Single-residue changes in a nanobody designed against a Pleosporales alpha/beta-hydrolase

The target is an alpha/beta-hydrolase from Pleosporales, possibly a single domain of it: MDSIVAANLAAERSDRVVAAVLIGPVYPSDSAVPIFEKRIQQVEREGMQPMADTVPYAAPAKGASPMARAFIRELLLGQDAAGYCSNCRVIINAKPPAYSKISVPILIVAGEEDNSAPLAGCQQMFDEMGTSEKKLEVMKGVGHWQCVEAFEQVEKLILSFYHEIQ

The starting nanobody, numbered sequentially like the target, is: QVQLQESGGGLVQPGGSLRLSCAASGRTSGINAASWFRQAPGKEREFVAVAYYDDGSEFYADSVQGRFTVSRDDAKNTVYLQMNSLKPEDTAVYYCAISIRRRGGIYRQYWGQGTQVTVSA

The two are predicted to dock like this:
Amino acid sequence: MDSIVAANLAAERSDRVVAAVLIGPVYPSDSAVPIFEKRIQQVEREGMQPMADTVPYAAPAKGASPMARAFIRELLLGQDAAGYCSNCRVIINAKPPAYSKISVPILIVAGEEDNSAPLAGCQQMFDEMGTSEKKLEVMKGVGHWQCVEAFEQVEKLILSFYHEIQ
Amino acid sequence: QVQLQESGGGLVQPGGSLRLSCAASGRTSGINAASWFRQAPGKEREFVAVAYYDDGSEFYADSVQGRFTVSRDDAKNTVYLQMNSLKPEDTAVYYCAISIRRRGGIYRQYWGQGTQVTVSA
Repeated sequence: MDSIVAANLAAERSDRVVAAVLIGPVYPSDSAVPIFEKRIQQVEREGMQPMADTVPYAAPAKGASPMARAFIRELLLGQDAAGYCSNCRVIINAKPPAYSKISVPILIVAGEEDNSAPLAGCQQMFDEMGTSEKKLEVMKGVGHWQCVEAFEQVEKLILSFYHEIQ
Repeated sequence: QVQLQESGGGLVQPGGSLRLSCAASGRTSGINAASWFRQAPGKEREFVAVAYYDDGSEFYADSVQGRFTVSRDDAKNTVYLQMNSLKPEDTAVYYCAISIRRRGGIYRQYWGQGTQVTVSA
């Protein structure tokens, strides 16, 4: 969801944005709507507990550490249920950003095992980007929570990209 | 630098066909992808198609899937867009873009000046 905002800012405010890194970015699609509507109903009924019980095992890679899974659980439990549902509604109602209008350098970081922001959607937004400089990095053995699952690799990818666009 | 020259645009009736060409010159070593974009009057530029040179994969926007085909002549450094079954909504300025893959995997994308395609009865 943050990637949708970042992509829109890069497309609409190129006077203020010098570059962007999209980590696990979701390509907005109608196919996600039923999934997020079901999540909203469940969270409104039961709070964050069902998400904290399922997401740490479903979203990260199969090889994610127990520490990463525990951290994801605590992050979810710490979220306000209404705020979580508000973010789900952003995804449901999102239109694809104007990727072809983006004129600043872009790095997309995708997880090979990311089923929430699958590689096909990352590839689609990469293809649609009209920027002069773009890069797509696929992290092997990493799921949807790239910054938790593999933060050192993400840091290195960002630094490498920064140096390449200089 | 890389220079791109589009050609082949024009006026065509609905249902007709056109073939656009994009000739690349200058520092063209390392071309890895060729893309087509279009911009209709009053609209944002949109993606049309891409062809990747390394694995031959091709992707098309939903609006042109099955009607448009990207091809290339590597000996001439030229990319083509075959447009069949043209519709009035295909009316736009069409832009060619090529991507050169640099060390580290970054793509640098270069643009042509555009060629007008008009589909009207």

All structures and shifts in binding described here are computed predictions, not measurements.

The first candidate carries A33Q in the binder's CDR1, where alanine makes no consistent contact with the target. Compared with the parent sequence, here the starting design, the variant is predicted to bind much more weakly. It yields no reliable model of the complex, possibly because glutamine needs more room than this position offers.

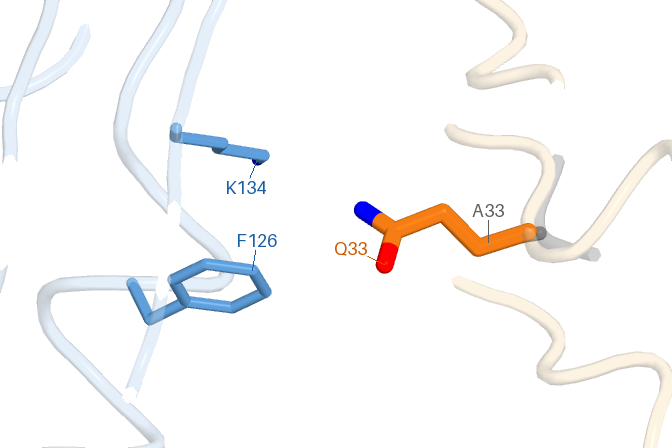
A33Q overlaid on the parent pose near target F126 and K134, with the old side chain gray, the new one orange and target residues blue. In every panel, a dashed line is a polar contact in that particular model; the text follows the consensus of the predictions, so the two can differ.

Q109T alters a CDR3 glutamine that hydrogen-bonds to the backbone of target M129 and T131, and both packs against and pairs backbones with target S132. For this variant, the modelled interface binds far worse. No dependable pose emerges. Threonine is polar but shorter, and probably cannot reach the backbone groups of this target loop.

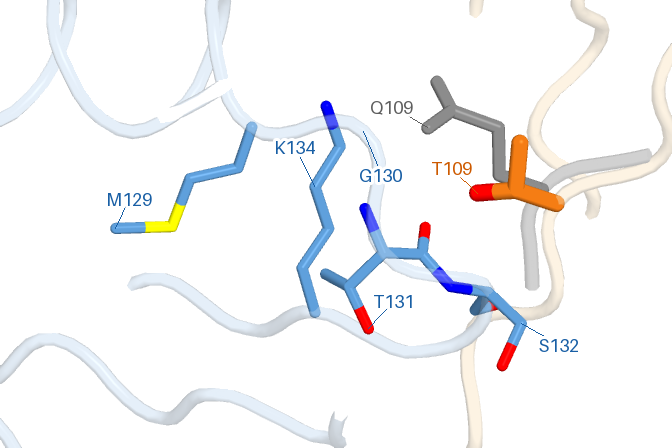
Q109T overlaid on the parent pose, with target M129 to S132 and K134.

E58T replaces a CDR2 glutamate that has no regular partner on the target. Introducing it brings a decline in predicted binding. The threonine has no regular partner either, so the contacts do not explain the loss.

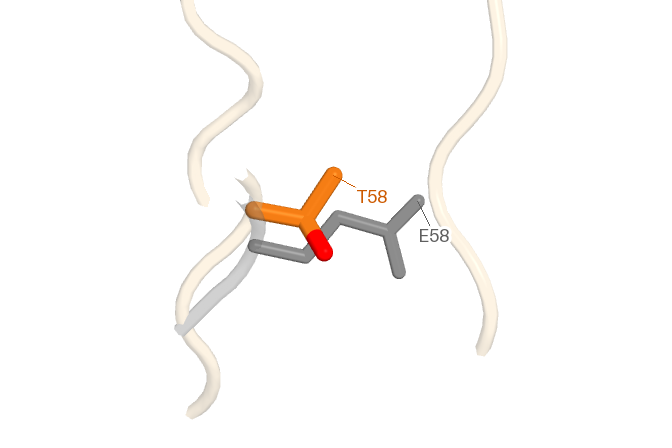
E58T, with no target residue close enough to be drawn.

I106L changes a CDR3 isoleucine that rests against target E133, K135 and F161. The variant is predicted to bind more tightly than the parent. Leucine retains target E133 and F161, trades K135 for K134, and also reaches E164 and I165. Removing the branch next to the backbone may let the loop settle more comfortably against the target. I106L is carried forward in the parent sequence.

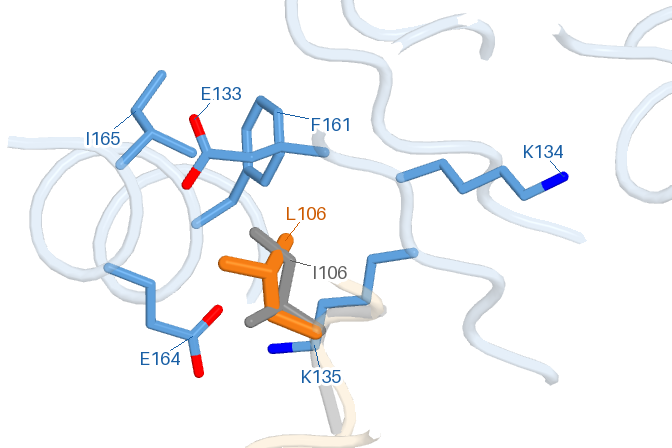
I106L among target E133, K134, K135, F161, E164 and I165.

Q109T is next applied to this new parent, whose glutamine still engages the backbone of target M129, T131 and S132. The interface is again predicted to bind far worse. The binder cannot be placed with confidence, suggesting that leucine at 106 does not relieve the need for a longer polar side chain at 109.

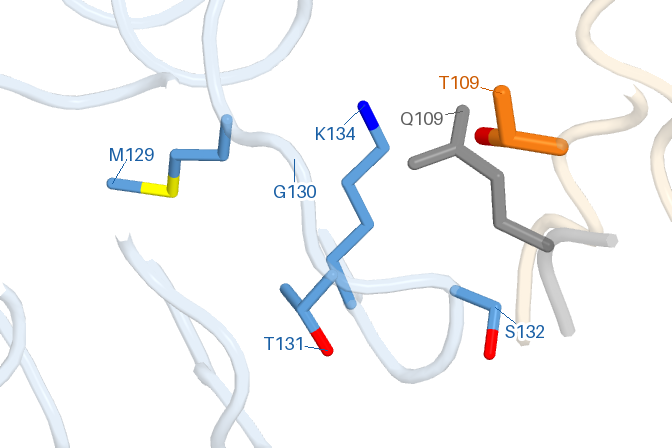
Q109T in the I106L background, with target M129 to S132 and K134.

G105R adds a long, positive side chain to CDR3, where glycine only grazes target K134 and K135. The result is a steep decline in computed binding. No reliable pose is obtained. Arginine may crowd the neighboring lysines or restrict a backbone shape that glycine adopts easily.

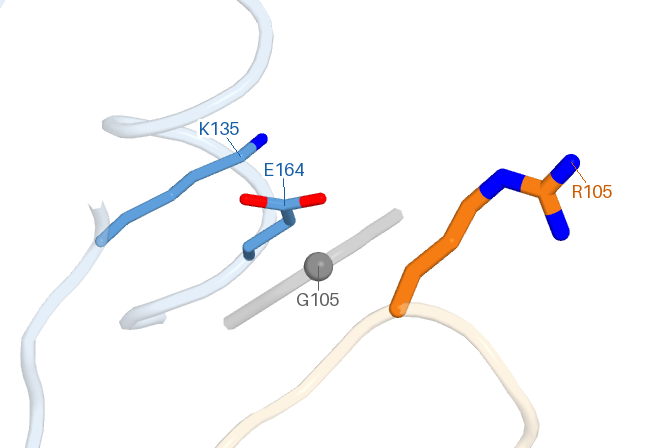
G105R overlaid on the parent pose, with target K135 and E164.

G105D gives the same glycine, lightly touching those lysines, a short acidic side chain. Against the parent, the variant is expected to bind more weakly. Aspartate also only grazes target K134 and K135 and forms no salt bridge. Since both charges lose, the small size or flexibility of glycine probably matters more than charge pairing.

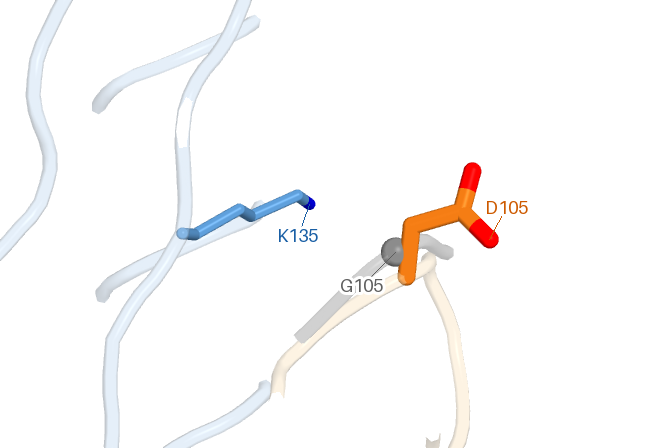
G105D beside target K135.

F59M replaces a CDR2 phenylalanine in marginal contact with target D127. The variant's interface is predicted to bind much worse. No trustworthy pose results. So slight a contact hardly explains this, although the ring may support the binder's own surface in a way that flexible methionine cannot.

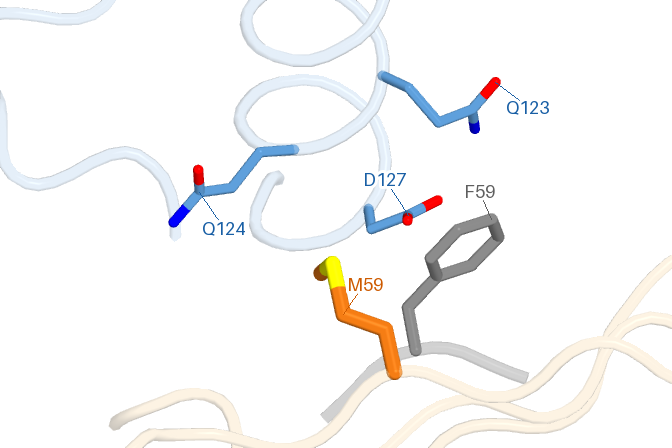
F59M near target Q123, Q124 and D127.

F59L puts a branched aliphatic side chain in place of the same ring at the edge of target D127. It produces a large drop in predicted binding. The pose is again uncertain. Both replacements are hydrophobic, which suggests that the size or flat shape of phenylalanine is what counts.

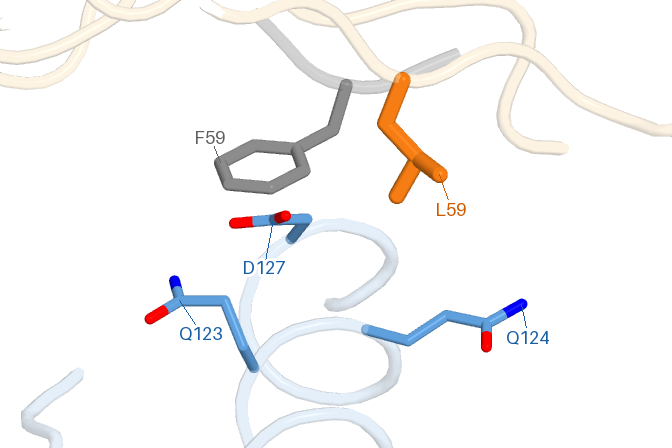
F59L near target Q123, Q124 and D127.

Y52F removes the hydroxyl from a CDR2 tyrosine that hydrogen-bonds to target D127 and packs against it. The variant is modelled as binding far more weakly than the parent. The binder shifts, and the ring now lies on target Q123 and Q124. Binder N32 gains hydrogen bonds to target Q123 and D127, and binder F59 meets target Q124, but framework F37, R45 and F47 lose contacts with target G130, S100 and D127, respectively. The hydroxyl appears to help fix the binder's position on this helix.

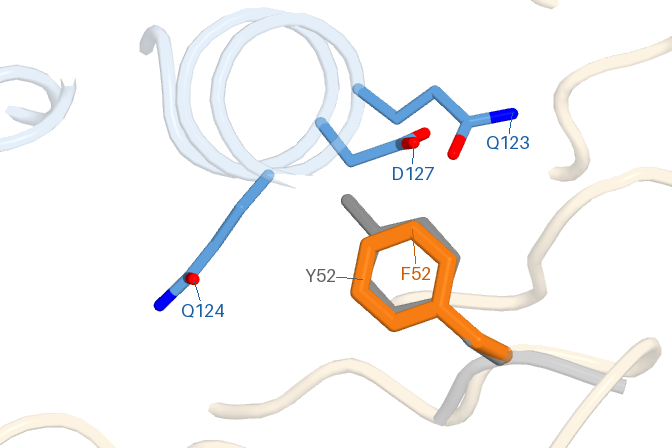
Y52F with target Q123, Q124 and D127, the parent binder overlaid on the new pose.

V50M lengthens a CDR2 valine that packs against target D127. For this candidate, the computed interface binds far worse. No credible pose is found. A compact side chain may be all that fits between the binder's sheet and the target helix.

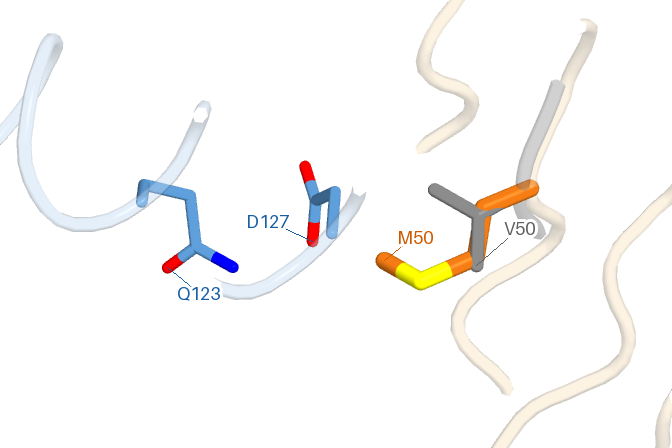
V50M overlaid on the parent pose, with target Q123 and D127.

Y52I removes both the ring and the hydroxyl with which the tyrosine holds target D127. It brings a decline in predicted binding. Isoleucine scarcely reaches the aspartate, and the binder moves. Binder S99 now hydrogen-bonds to target D127, F59 meets target Q124, and R45 switches its hydrogen bond from the backbone of target S100 to that of G130. Binder F37 leaves target S100, and the salt bridge from binder E44 to target K101 breaks. Loss of the hydroxyl is again a plausible cause, though the contacts do not settle why phenylalanine costs more.

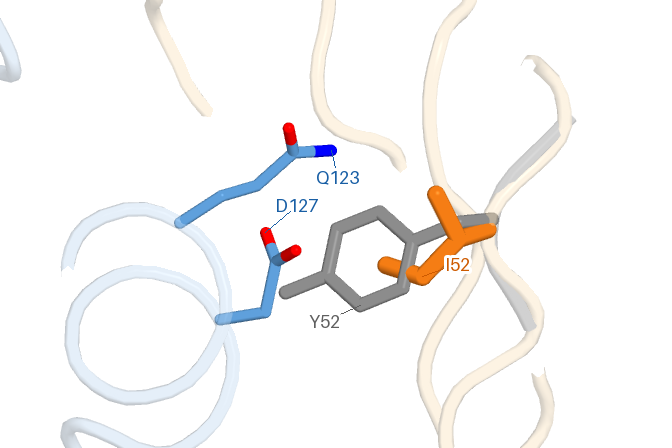
Y52I with target Q123 and D127, the parent binder overlaid on the new pose.

Q109Y places an aromatic ring where the binder's glutamine bonds to the backbone of target M129, T131 and S132. Relative to the parent, predicted binding is much weaker. The complex has no well-defined pose. Tyrosine and threonine can both form hydrogen bonds, so glutamine's advantage probably lies in its slender reach and its amide, which both donates and accepts them.

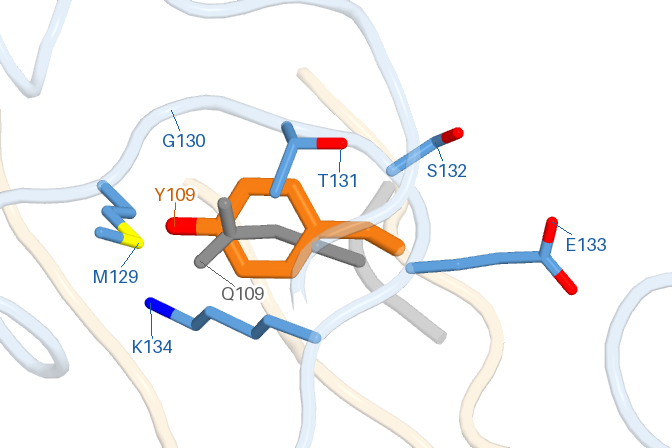
Q109Y overlaid on the parent pose, with target M129 to K134.

Y52R exchanges the tyrosine bonded to target D127 for a positively charged residue. The interface of this variant is expected to bind far worse. Although arginine could in principle pair with aspartate, no reliable pose forms. The site seems to require a hydrogen-bond donor held at the distance and angle that tyrosine provides.

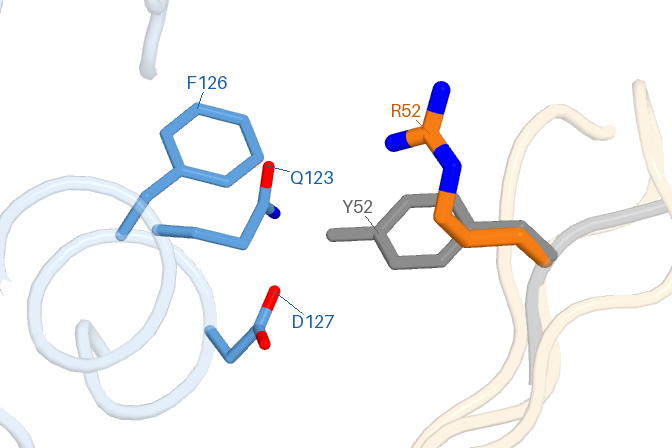
Y52R overlaid on the parent pose, with target Q123, F126 and D127.

R108Q neutralizes a CDR3 arginine that packs against target E133 and forms a salt bridge with it. The change gives essentially no shift in predicted binding. The pose does move, leaving glutamine just brushing target F126. Binder G105 pairs backbones with target V138, S99 hydrogen-bonds to target D127, and F59 meets target Q124. Binder F37 and R45 lose contacts with target S100, and binder E44 loses its salt bridge to target K101. The gains may simply offset the losses, and the parent sequence keeps its arginine.

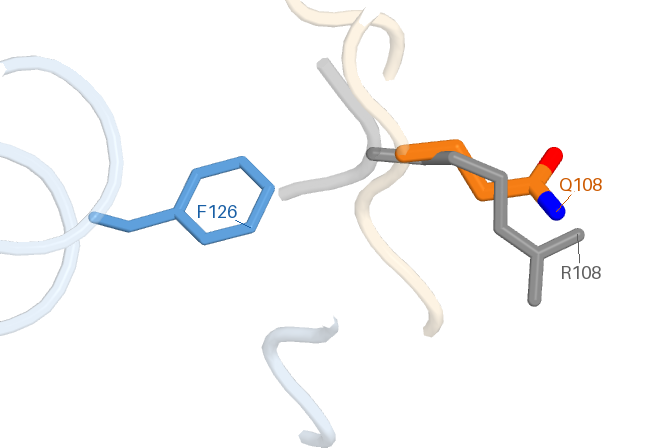
R108Q with target F126, the parent binder overlaid on the new pose.

L106S puts a small polar residue in place of the CDR3 leucine that packs against target E133, K134, F161, E164 and I165. The variant is predicted to bind more tightly than the parent. Serine gives up that packing and hydrogen-bonds to target E137 as the binder shifts. Binder Y52 gains a hydrogen bond to the backbone of target Q123, and S99 gains one to target D127. Binder R45 moves its hydrogen bond from the backbone of target S100 to that of G130, while F37 leaves both residues. The benefit probably comes from the new arrangement as a whole, which serine, like leucine unbranched next to the backbone, may help the loop accommodate. L106S is carried forward in the parent sequence.

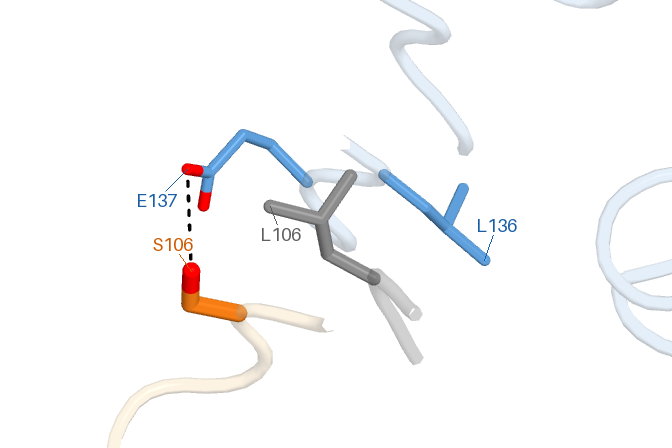
L106S with target L136 and E137, the parent binder overlaid on the new pose.

A33Q is then tested in this background, where the CDR1 alanine lightly touches target D127. The modelled interface binds far worse. Once more no dependable pose is obtained, consistent with a shortage of space at position 33 in either arrangement.

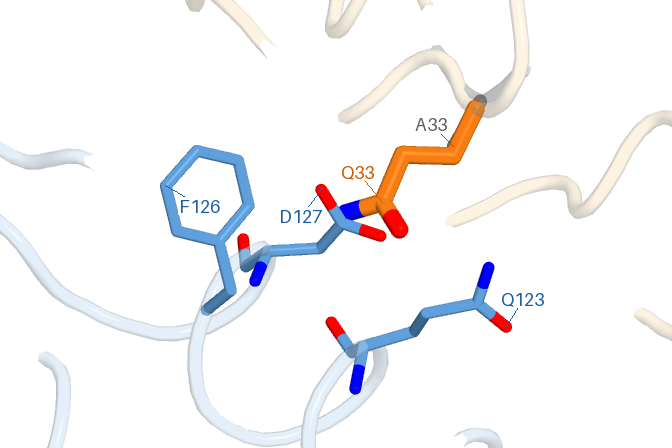
A33Q overlaid on the parent pose, with target Q123, F126 and D127.

The best design overall differs from the start only by I106S, reached by way of leucine. It is predicted to bind far better than the start, with a confidently modelled interface. Its sequence is: QVQLQESGGGLVQPGGSLRLSCAASGRTSGINAASWFRQAPGKEREFVAVAYYDDGSEFYADSVQGRFTVSRDDAKNTVYLQMNSLKPEDTAVYYCAISIRRRGGSYRQYWGQGTQVTVSA

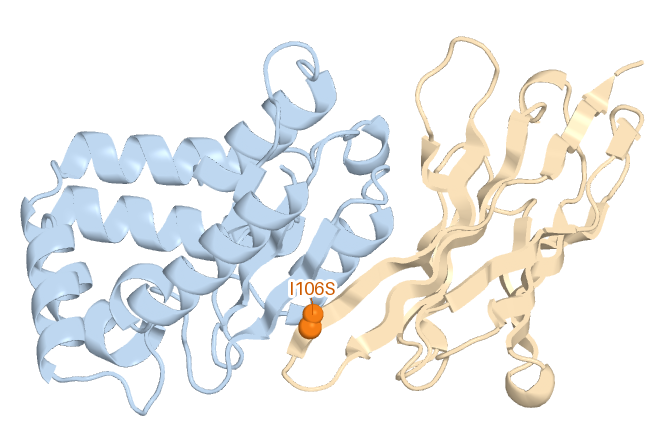
The final complex, with the target pale blue, the binder pale orange and the changed side chain as orange spheres.

The predictions favor a binder that surrounds target D127 with neutral hydrogen-bond donors. Binder Y52 and S99 bond to this helix residue, S35 bonds to its backbone, and Y52 also reaches the backbone of target Q123. Nearby, the models prefer compact residues at binder 33 and 50 and phenylalanine at 59.

Along the target strand from K134 to V138, the favored CDR3 combines backbone pairing with polar side chains. Binder G105 pairs with target V138, and S106 hydrogen-bonds to target E137. Binder Y107 pairs with target L136, lays its ring against F126, L136 and V138, and hydrogen-bonds to Q123. Binder R108 packs on target K135, while Q109 now packs on target F126 and K134 and hydrogen-bonds to the latter. The framework completes the modelled interface, with F37, F47, R45 and W111 covering target E128 to G130 and S132, and E44 forming a salt bridge to target K101. Neither Y107 nor these framework residues were varied, so their individual importance is untested.

The predictions argue against enlarging binder A33, V50 or G105, replacing Y52 or Q109, exchanging F59 for an aliphatic residue, or introducing E58T. Hydrophobic bulk at 106 and the early salt bridge from R108 appear dispensable. The small, polar serine at 106 is the most favored of the residues examined there.